Nanobody mutants against a Micromonospora carrier domain

The target is a carrier domain-containing protein from Micromonospora.

Target sequence: MPTRPELESMLTRLWSEKLNVTPIGVEDNFFALGGDSLLAADLLMDLYDRLGVEVDAAVLFLKPTIAELVDEVLAS

Starting nanobody, numbered sequentially along the chain: QVQLVESGGGVVQPGRSLRLSCAASGFTPIDVYVGWYRQAPGKQRELVASIIIVANYINYADSVKGRFTISRDNSKNTMYLQMNSLKPEDTAVYYCAKLELDEGGNPEEYWGQGTQVTVSS

Computed backbone of the complex, before any changes:
């Protein structure tokens, strides 16, 4: 399991790639930056591919920041 | 206002099947997520199965994979959970949930009242 800084770095890159936005802060809202439900699913599939972790999709919709997603990954 | 009503719960013997339904009423312009959760006595509520609607991205808890199937009808107003090969550890109150995003991108949660499933000999 990656450390928090490693997860934050990885998710920052994934968010930047999927949203085509830089810079990305760990407290930025995925949907406010232009994310939608299709990009959210794609992000969760990539996260599973890289880490083998299945995150409840509701987490991203309800807690839509990198910091919050890292919390969920580390708790799983 | 969106209202969700679960049905199909009951008492069954181990190895049997049940089909839960979740009917939605009210105006629901943008559904992004639907899911089934369950809560056993003394335990935290846990995800059972979910769908991100547009992507048709389906997720199941490890404990139910291969036994439970989530589905929706063509209208998006009813979601189902087919529960096969039921075990005593599946005993819980089952809740359906929806998430919608408003025009500002803010999430709104909707939950049903729950339906009891009891699996015992």
């Amino acid at each position: 399991m990656p450390t928090r800084p490693e997860l934050e770095s990885m998710l920052t890159r994934l968010w930047s790639e999927k949203l085509n936005v830089t810079p990305i802060g760990v407290e930025d809202n995925f949907f406010a930056l232009g994310g939608d439900s299709l990009l959210a699913a794609d992000l969760l599939m990539d996260l599973y591919d890289r880490l083998g972790v299945e995150v409840d999709a509701a987490v991203l919709f309800l807690k839509p920041t990198i910091a919050e997603l890292v919390d969920e990954v580390l708790a799983s | 206002q969106v209202q969700l009503v679960e049905s199909g719960g009951g008492v069954v013997q181990p190895g049997r099947s049940l089909r839960l339904s979740c009917a939605a009423s009210g105006f629901t312009p943008i559904d992004v997520y639907v899911g089934w959760y369950r809560q056993a006595p003394g335990k935290q509520r846990e995800l059972v199965a979910s769908i991100i609607i547009v992507a048709n991205y389906i997720n199941y808890a490890d404990s139910v994979k291969g036994r439970f199937t989530i589905s929706r009808d063509n209208s998006k107003n009813t979601m189902y959970l087919q529960m096969n090969s039921l075990k005593p550890e599946d005993t819980a109150v089952y809740y359906c949930a929806k998430l919608e995003l408003d025009e500002g991108g803010n999430p709104e949660e909707y939950w049903g009242q729950g339906t009891q499933v009891t699996v015992s000999s």

Nothing here is measured in a lab: the structures are predicted, and each effect is judged by how a computer model rates the interface.

What does Y57L/L99V do to the starting nanobody? Y57 in CDR2 lies against the target's helical residues A41, L44 and M45, while L99 in CDR3 rests on target A58, F61 and L62. The calculation disfavors the pair. No reliable pose emerges. Shrinking both side chains probably leaves hydrophobic surface poorly covered, though neither mutation can be blamed individually.

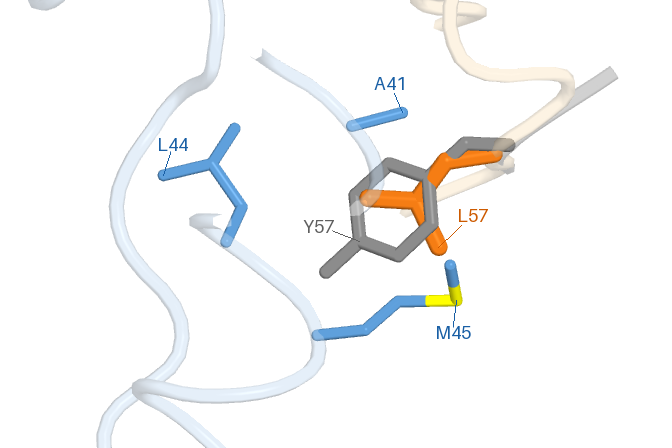
Y57L is overlaid on the starting pose beside target A41, L44 and M45, with the old side chain gray, the new one orange and target residues blue. Each close-up shows one of several predicted models, with close polar atoms joined by dashes; a bond that most other predictions lack is treated as absent in the text.

How does V54L fare, lengthening a CDR2 side chain that touches target L38? It is favored, and this mutant becomes the current lead. L54 meets the same L38, so the gain may come from a longer nonpolar side chain reaching that partner more comfortably.

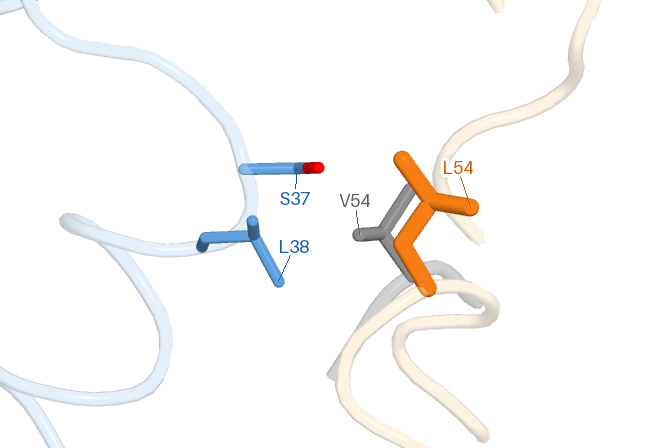
V54L is shown with target S37 and L38.

What follows from adding L99I/P107G in CDR3? L99 contacts target A58, F61 and L62, and P107 lies on F61 and L62. The calculation favors this mutant, and both mutations join the current lead. I99 keeps the same partners, while G107 forms a hydrogen bond with target F61, backbone to backbone. The backbone of binder G105 also bonds to target N29, and binder A55 takes over from L54 against target L38. Removing proline's ring may let the loop settle differently, but this pair alone cannot divide the credit.

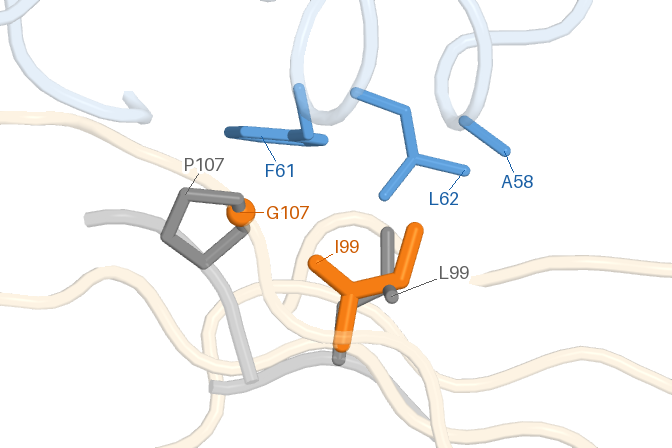
L99I/P107G is shown with target A58, F61 and L62.

Binder Y57 now rests on target A41 and M45, so what is the effect of Y57V? This mutant is strongly disfavored, and the model cannot place it with confidence. Valine is hydrophobic but short, and it probably cannot span the helix surface that the aromatic ring covers.

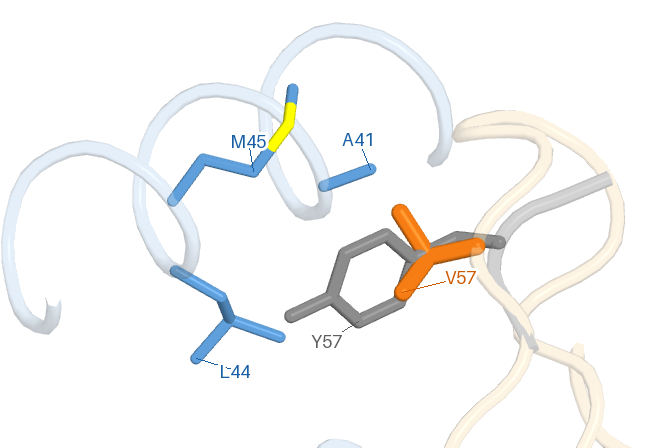
Y57V is overlaid on the earlier pose near target A41, L44 and M45.

What about I99T, where the binder's isoleucine sits against target A58, F61 and L62? The calculation disfavors it by a wide margin and yields no dependable pose. Threonine keeps the branched shape but is smaller and carries a hydroxyl. Burying that polar group among nonpolar side chains, with less carbon to fill the space, is the likely cost.

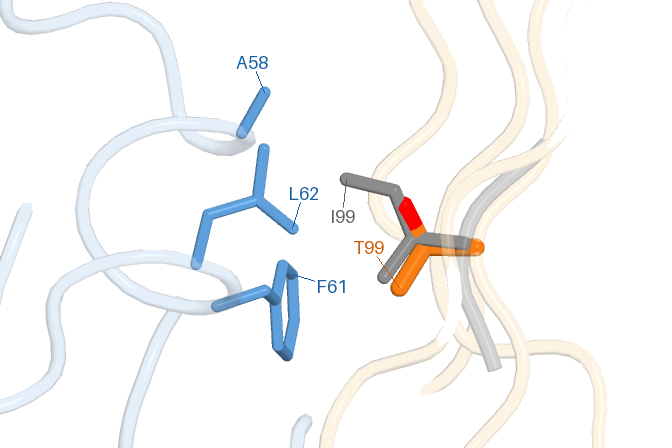
I99T is overlaid on the earlier pose near target A58, F61 and L62.

Does E108D matter, given that this CDR3 glutamate only grazes target L62? The mutation is favored and is carried forward in the current lead. D108 likewise only grazes L62, and binder L101 loses its contact with target F61. These contacts do not explain the gain, although a shorter acidic side chain might alter the loop's preferred shape.

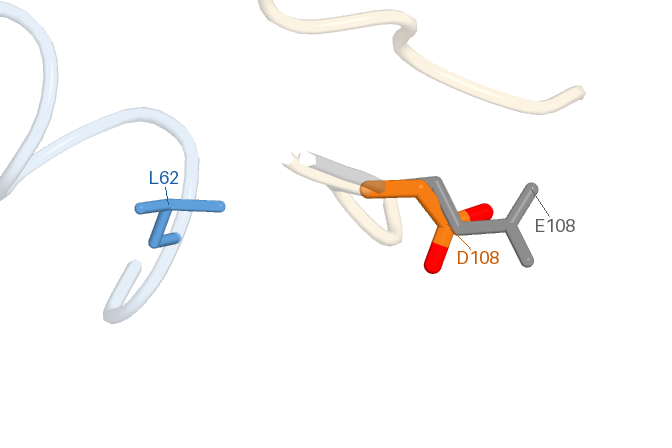
E108D is shown beside target L62.

What happens when Y57F removes the hydroxyl from the binder ring lying on target A41 and M45? The calculation disfavors the change. F57 still covers both residues, so no lost contact accounts for it. The hydroxyl may suit a partly solvent-exposed edge, though it has no modelled hydrogen bond to the target.

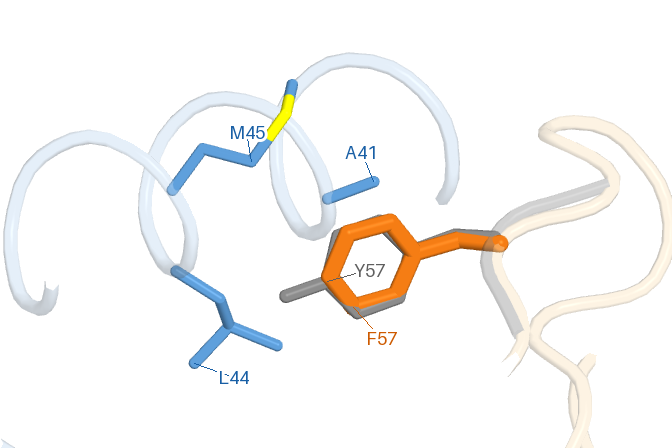
Y57F is shown with target A41, L44 and M45.

How does D108V compare, putting a nonpolar group where the binder's aspartate skims target L62? It is disfavored relative to the current lead. V108 makes no consistent target contact, although binder N106 gains a hydrogen bond to target N29. Valine apparently gives up a polar group suited to this loop position without earning any packing.

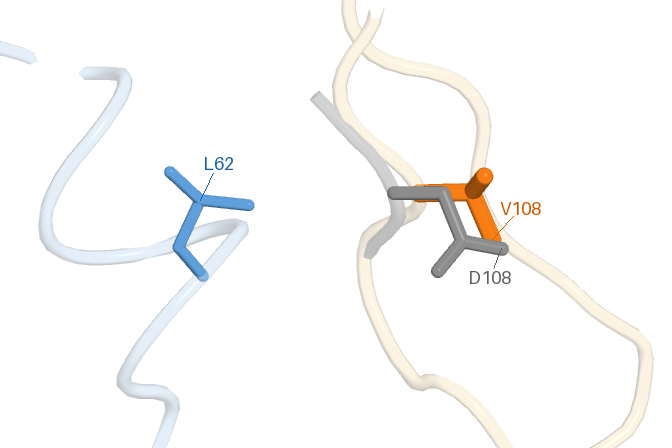
D108V is shown beside target L62.

And D108M, which replaces the same aspartate at the fringe of target L62 with a long, flexible side chain? The calculation disfavors this too. M108 hardly reaches L62, while binder L101 returns to target F61. Since aspartate outranks glutamate, valine and methionine, position 108 may matter more for loop shape or solvation than for direct contact.

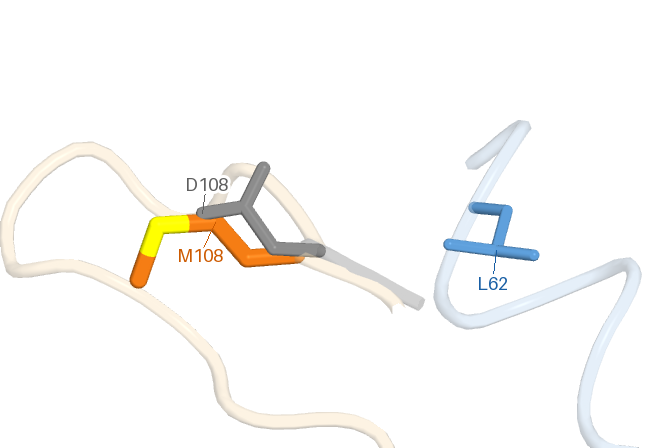
D108M is shown beside target L62.

What does L54N/Y57I do in CDR2, where L54 lightly brushes target S37 and L38 and Y57 covers target A41 and M45? The double mutant is disfavored. N54 just reaches S37, and I57 just reaches A41. Binder V32 and L47 lose their packing on target S37 and D56, respectively. A new hydrogen bond from binder N106 to target N29 does not compensate, nor does separating the like charges of binder D62 and target E54. Losing the ring plausibly contributes, but the two mutations are not separated here.

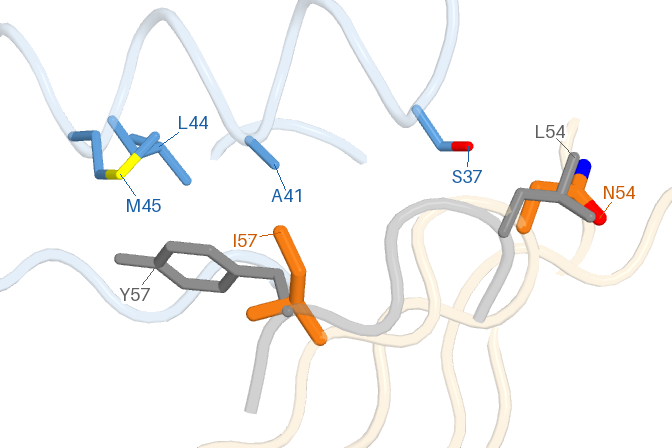
L54N/Y57I is shown with target S37, A41, L44 and M45.

How is I52E received, at a CDR2 position touching target S37, A41, A57 and F61? It is heavily disfavored, with no trustworthy pose. Isoleucine bridges two helical stretches of the target on a mostly nonpolar surface. Glutamate would probably have to shed water there with no positive partner to offset its charge.

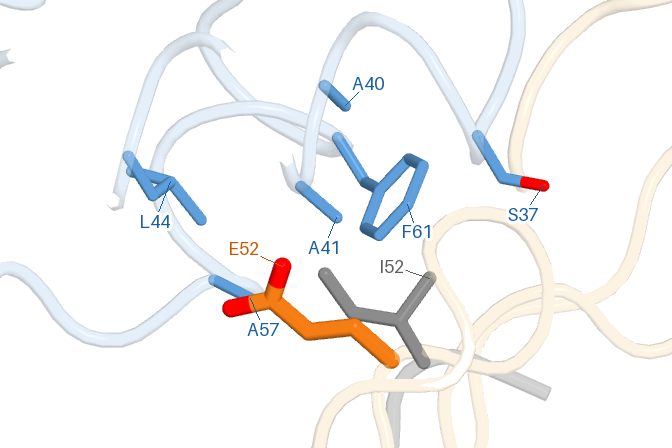
I52E is overlaid on the earlier pose among target S37, A40, A41, L44, A57 and F61.

What comes of L54M, when the binder's leucine has only glancing contact with target S37 and L38? The calculation is essentially indifferent, and the current lead keeps leucine. M54 brushes the same residues, which suggests that either fairly long nonpolar side chain serves at this edge.

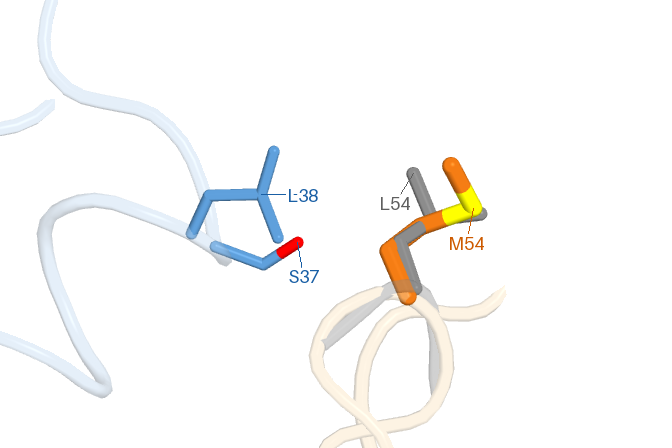
L54M is shown with target S37 and L38.

In CDR1, V32 lies against target S37 and F61, so how does V32P turn out? Proline is disfavored. It holds F61 but loses S37, and binder A55 leaves target L38. Binder Y57, L101 and N106 gain contacts with target L44, F61 and N29, respectively. Proline's constrained backbone may shift the fit around S37 and L38, at a cost that those additions do not repay.

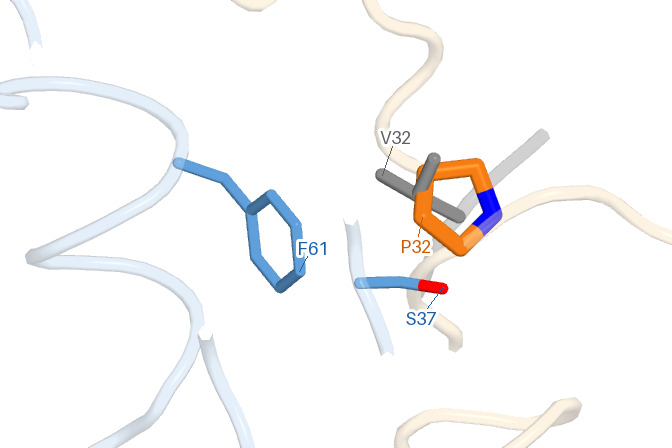
V32P is shown with target S37 and F61.

What is the effect of G105S, at the CDR3 glycine whose backbone bonds to target N29? It is neither favored nor disfavored, so glycine stays. S105 only skims target N29 and F31, but binder N106 now bonds to N29 and leans on target P64. Binder L54 also replaces A55 against target L38. The exchanged contacts seem to balance out.

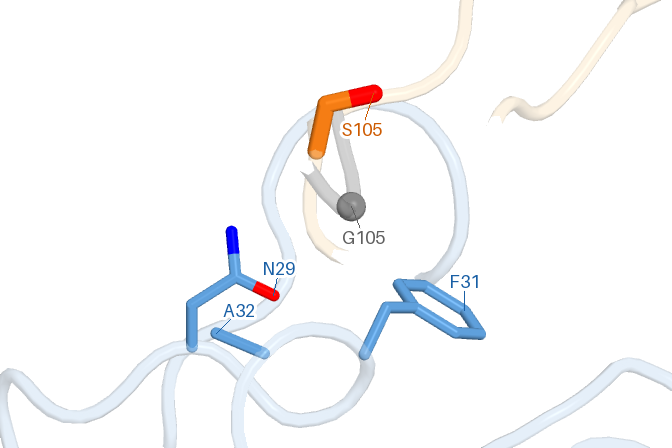
G105S is shown with target N29, F31 and A32.

What does Y33F do, given that this CDR1 tyrosine hydrogen-bonds to target D56 and lies on A57, A58 and F61? The mutant is disfavored by the calculation. F33 preserves the ring's packing but cannot bond to D56. With no other contact changing, the missing bond between hydroxyl and aspartate is the likely cause.

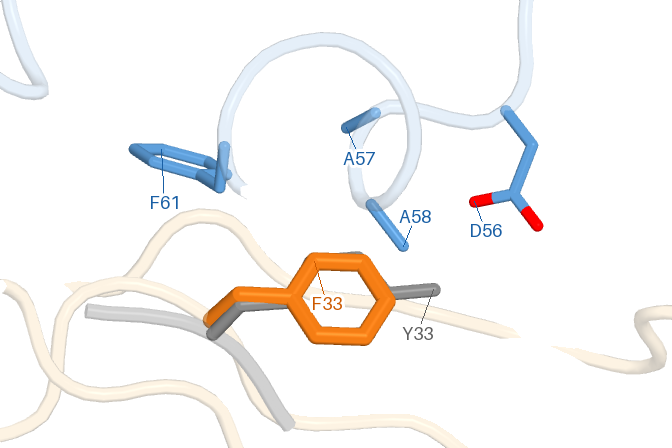
Y33F is shown with target D56, A57, A58 and F61.

How does G107K fare, when this CDR3 glycine makes only faint contact with target F61 and L62 in the current lead? The calculation disfavors it sharply. K107 settles against target F31 and F61, but binder L101 loses F31, binder V32 loses target S37, and the bond from binder G105 to target N29 disappears. The long, charged side chain seems to win its contacts by displacing its neighbors.

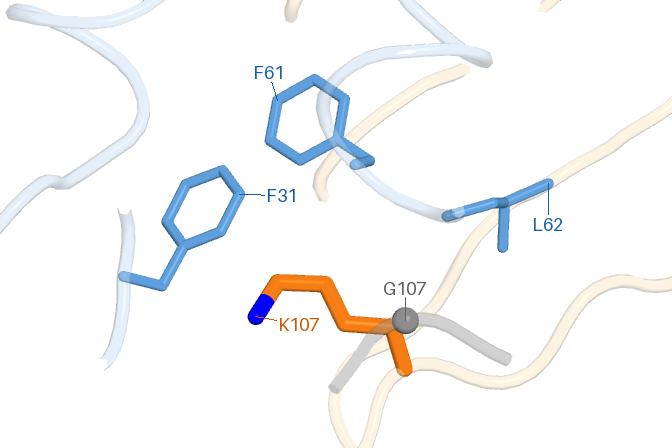
G107K is shown with target F31, F61 and L62.

What about L54P, at the CDR2 leucine on the margin of target S37 and L38? This mutation is disfavored. P54 retains only a light touch on S37, while binder L101 picks up target F61. Little direct packing is lost, so proline's shorter reach or its restriction of the loop backbone may be responsible.

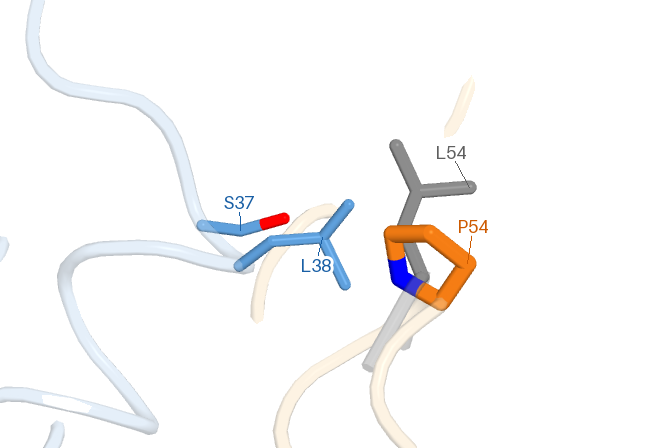
L54P is shown with target S37 and L38.

What happens with G107P, which restores the starting residue where the binder's glycine brushes target F61 and L62? The calculation disfavors the reversal. P107 presses on both residues and binder L101 gains F61, yet binder G105 loses its bond to target N29. Lysine costs that bond too, suggesting that glycine allows a loop shape worth more than the extra packing. This supports a contribution from P107G in the earlier pair, while the effect of L99I alone stays unknown.

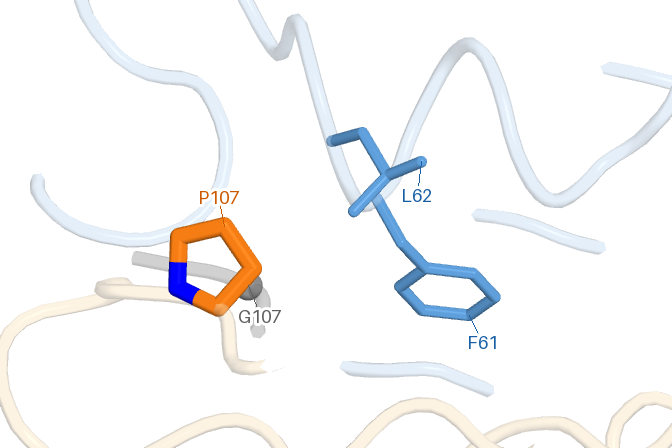
G107P is shown with target F61 and L62.

The best design overall carries V54L/L99I/P107G/E108D. It is strongly favored over the start, and its interface is predicted with confidence.

Its sequence: QVQLVESGGGVVQPGRSLRLSCAASGFTPIDVYVGWYRQAPGKQRELVASIIILANYINYADSVKGRFTISRDNSKNTMYLQMNSLKPEDTAVYYCAKIELDEGGNGDEYWGQGTQVTVSS

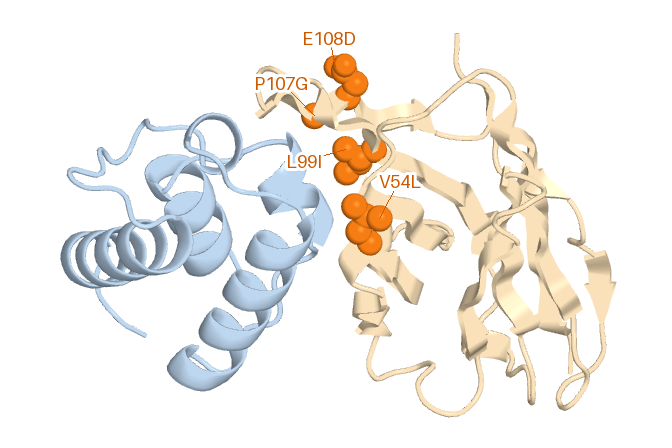
The whole final complex is shown with the target pale blue, the binder pale orange and the side chains that differ from the start as orange spheres.

The predictions favor a binder that covers the target's nonpolar helical surface around F61. Binder I52 and I99 supply branched hydrophobic side chains there, supported by V32, while A55 and L101 reach target L38 and F31. Tyrosine is preferred at binder position 33, where it combines packing with a hydrogen bond to target D56, a residue also bonded by framework Y37. It is also preferred at binder position 57, over target A41 and M45.

Around that core, the predictions favor a binder with leucine or methionine at 54, glycine at 107, aspartate at 108, and glycine or serine at 105, with CDR3 able to hydrogen-bond to target N29. They argue against charge at 52, a small polar residue at 99, smaller side chains at 57, removal of the hydroxyl at 33 or 57, nonpolar residues at 108, and proline at 32, 54 or 107. A bulky side chain at 107 is also best avoided, even when it makes new contacts of its own.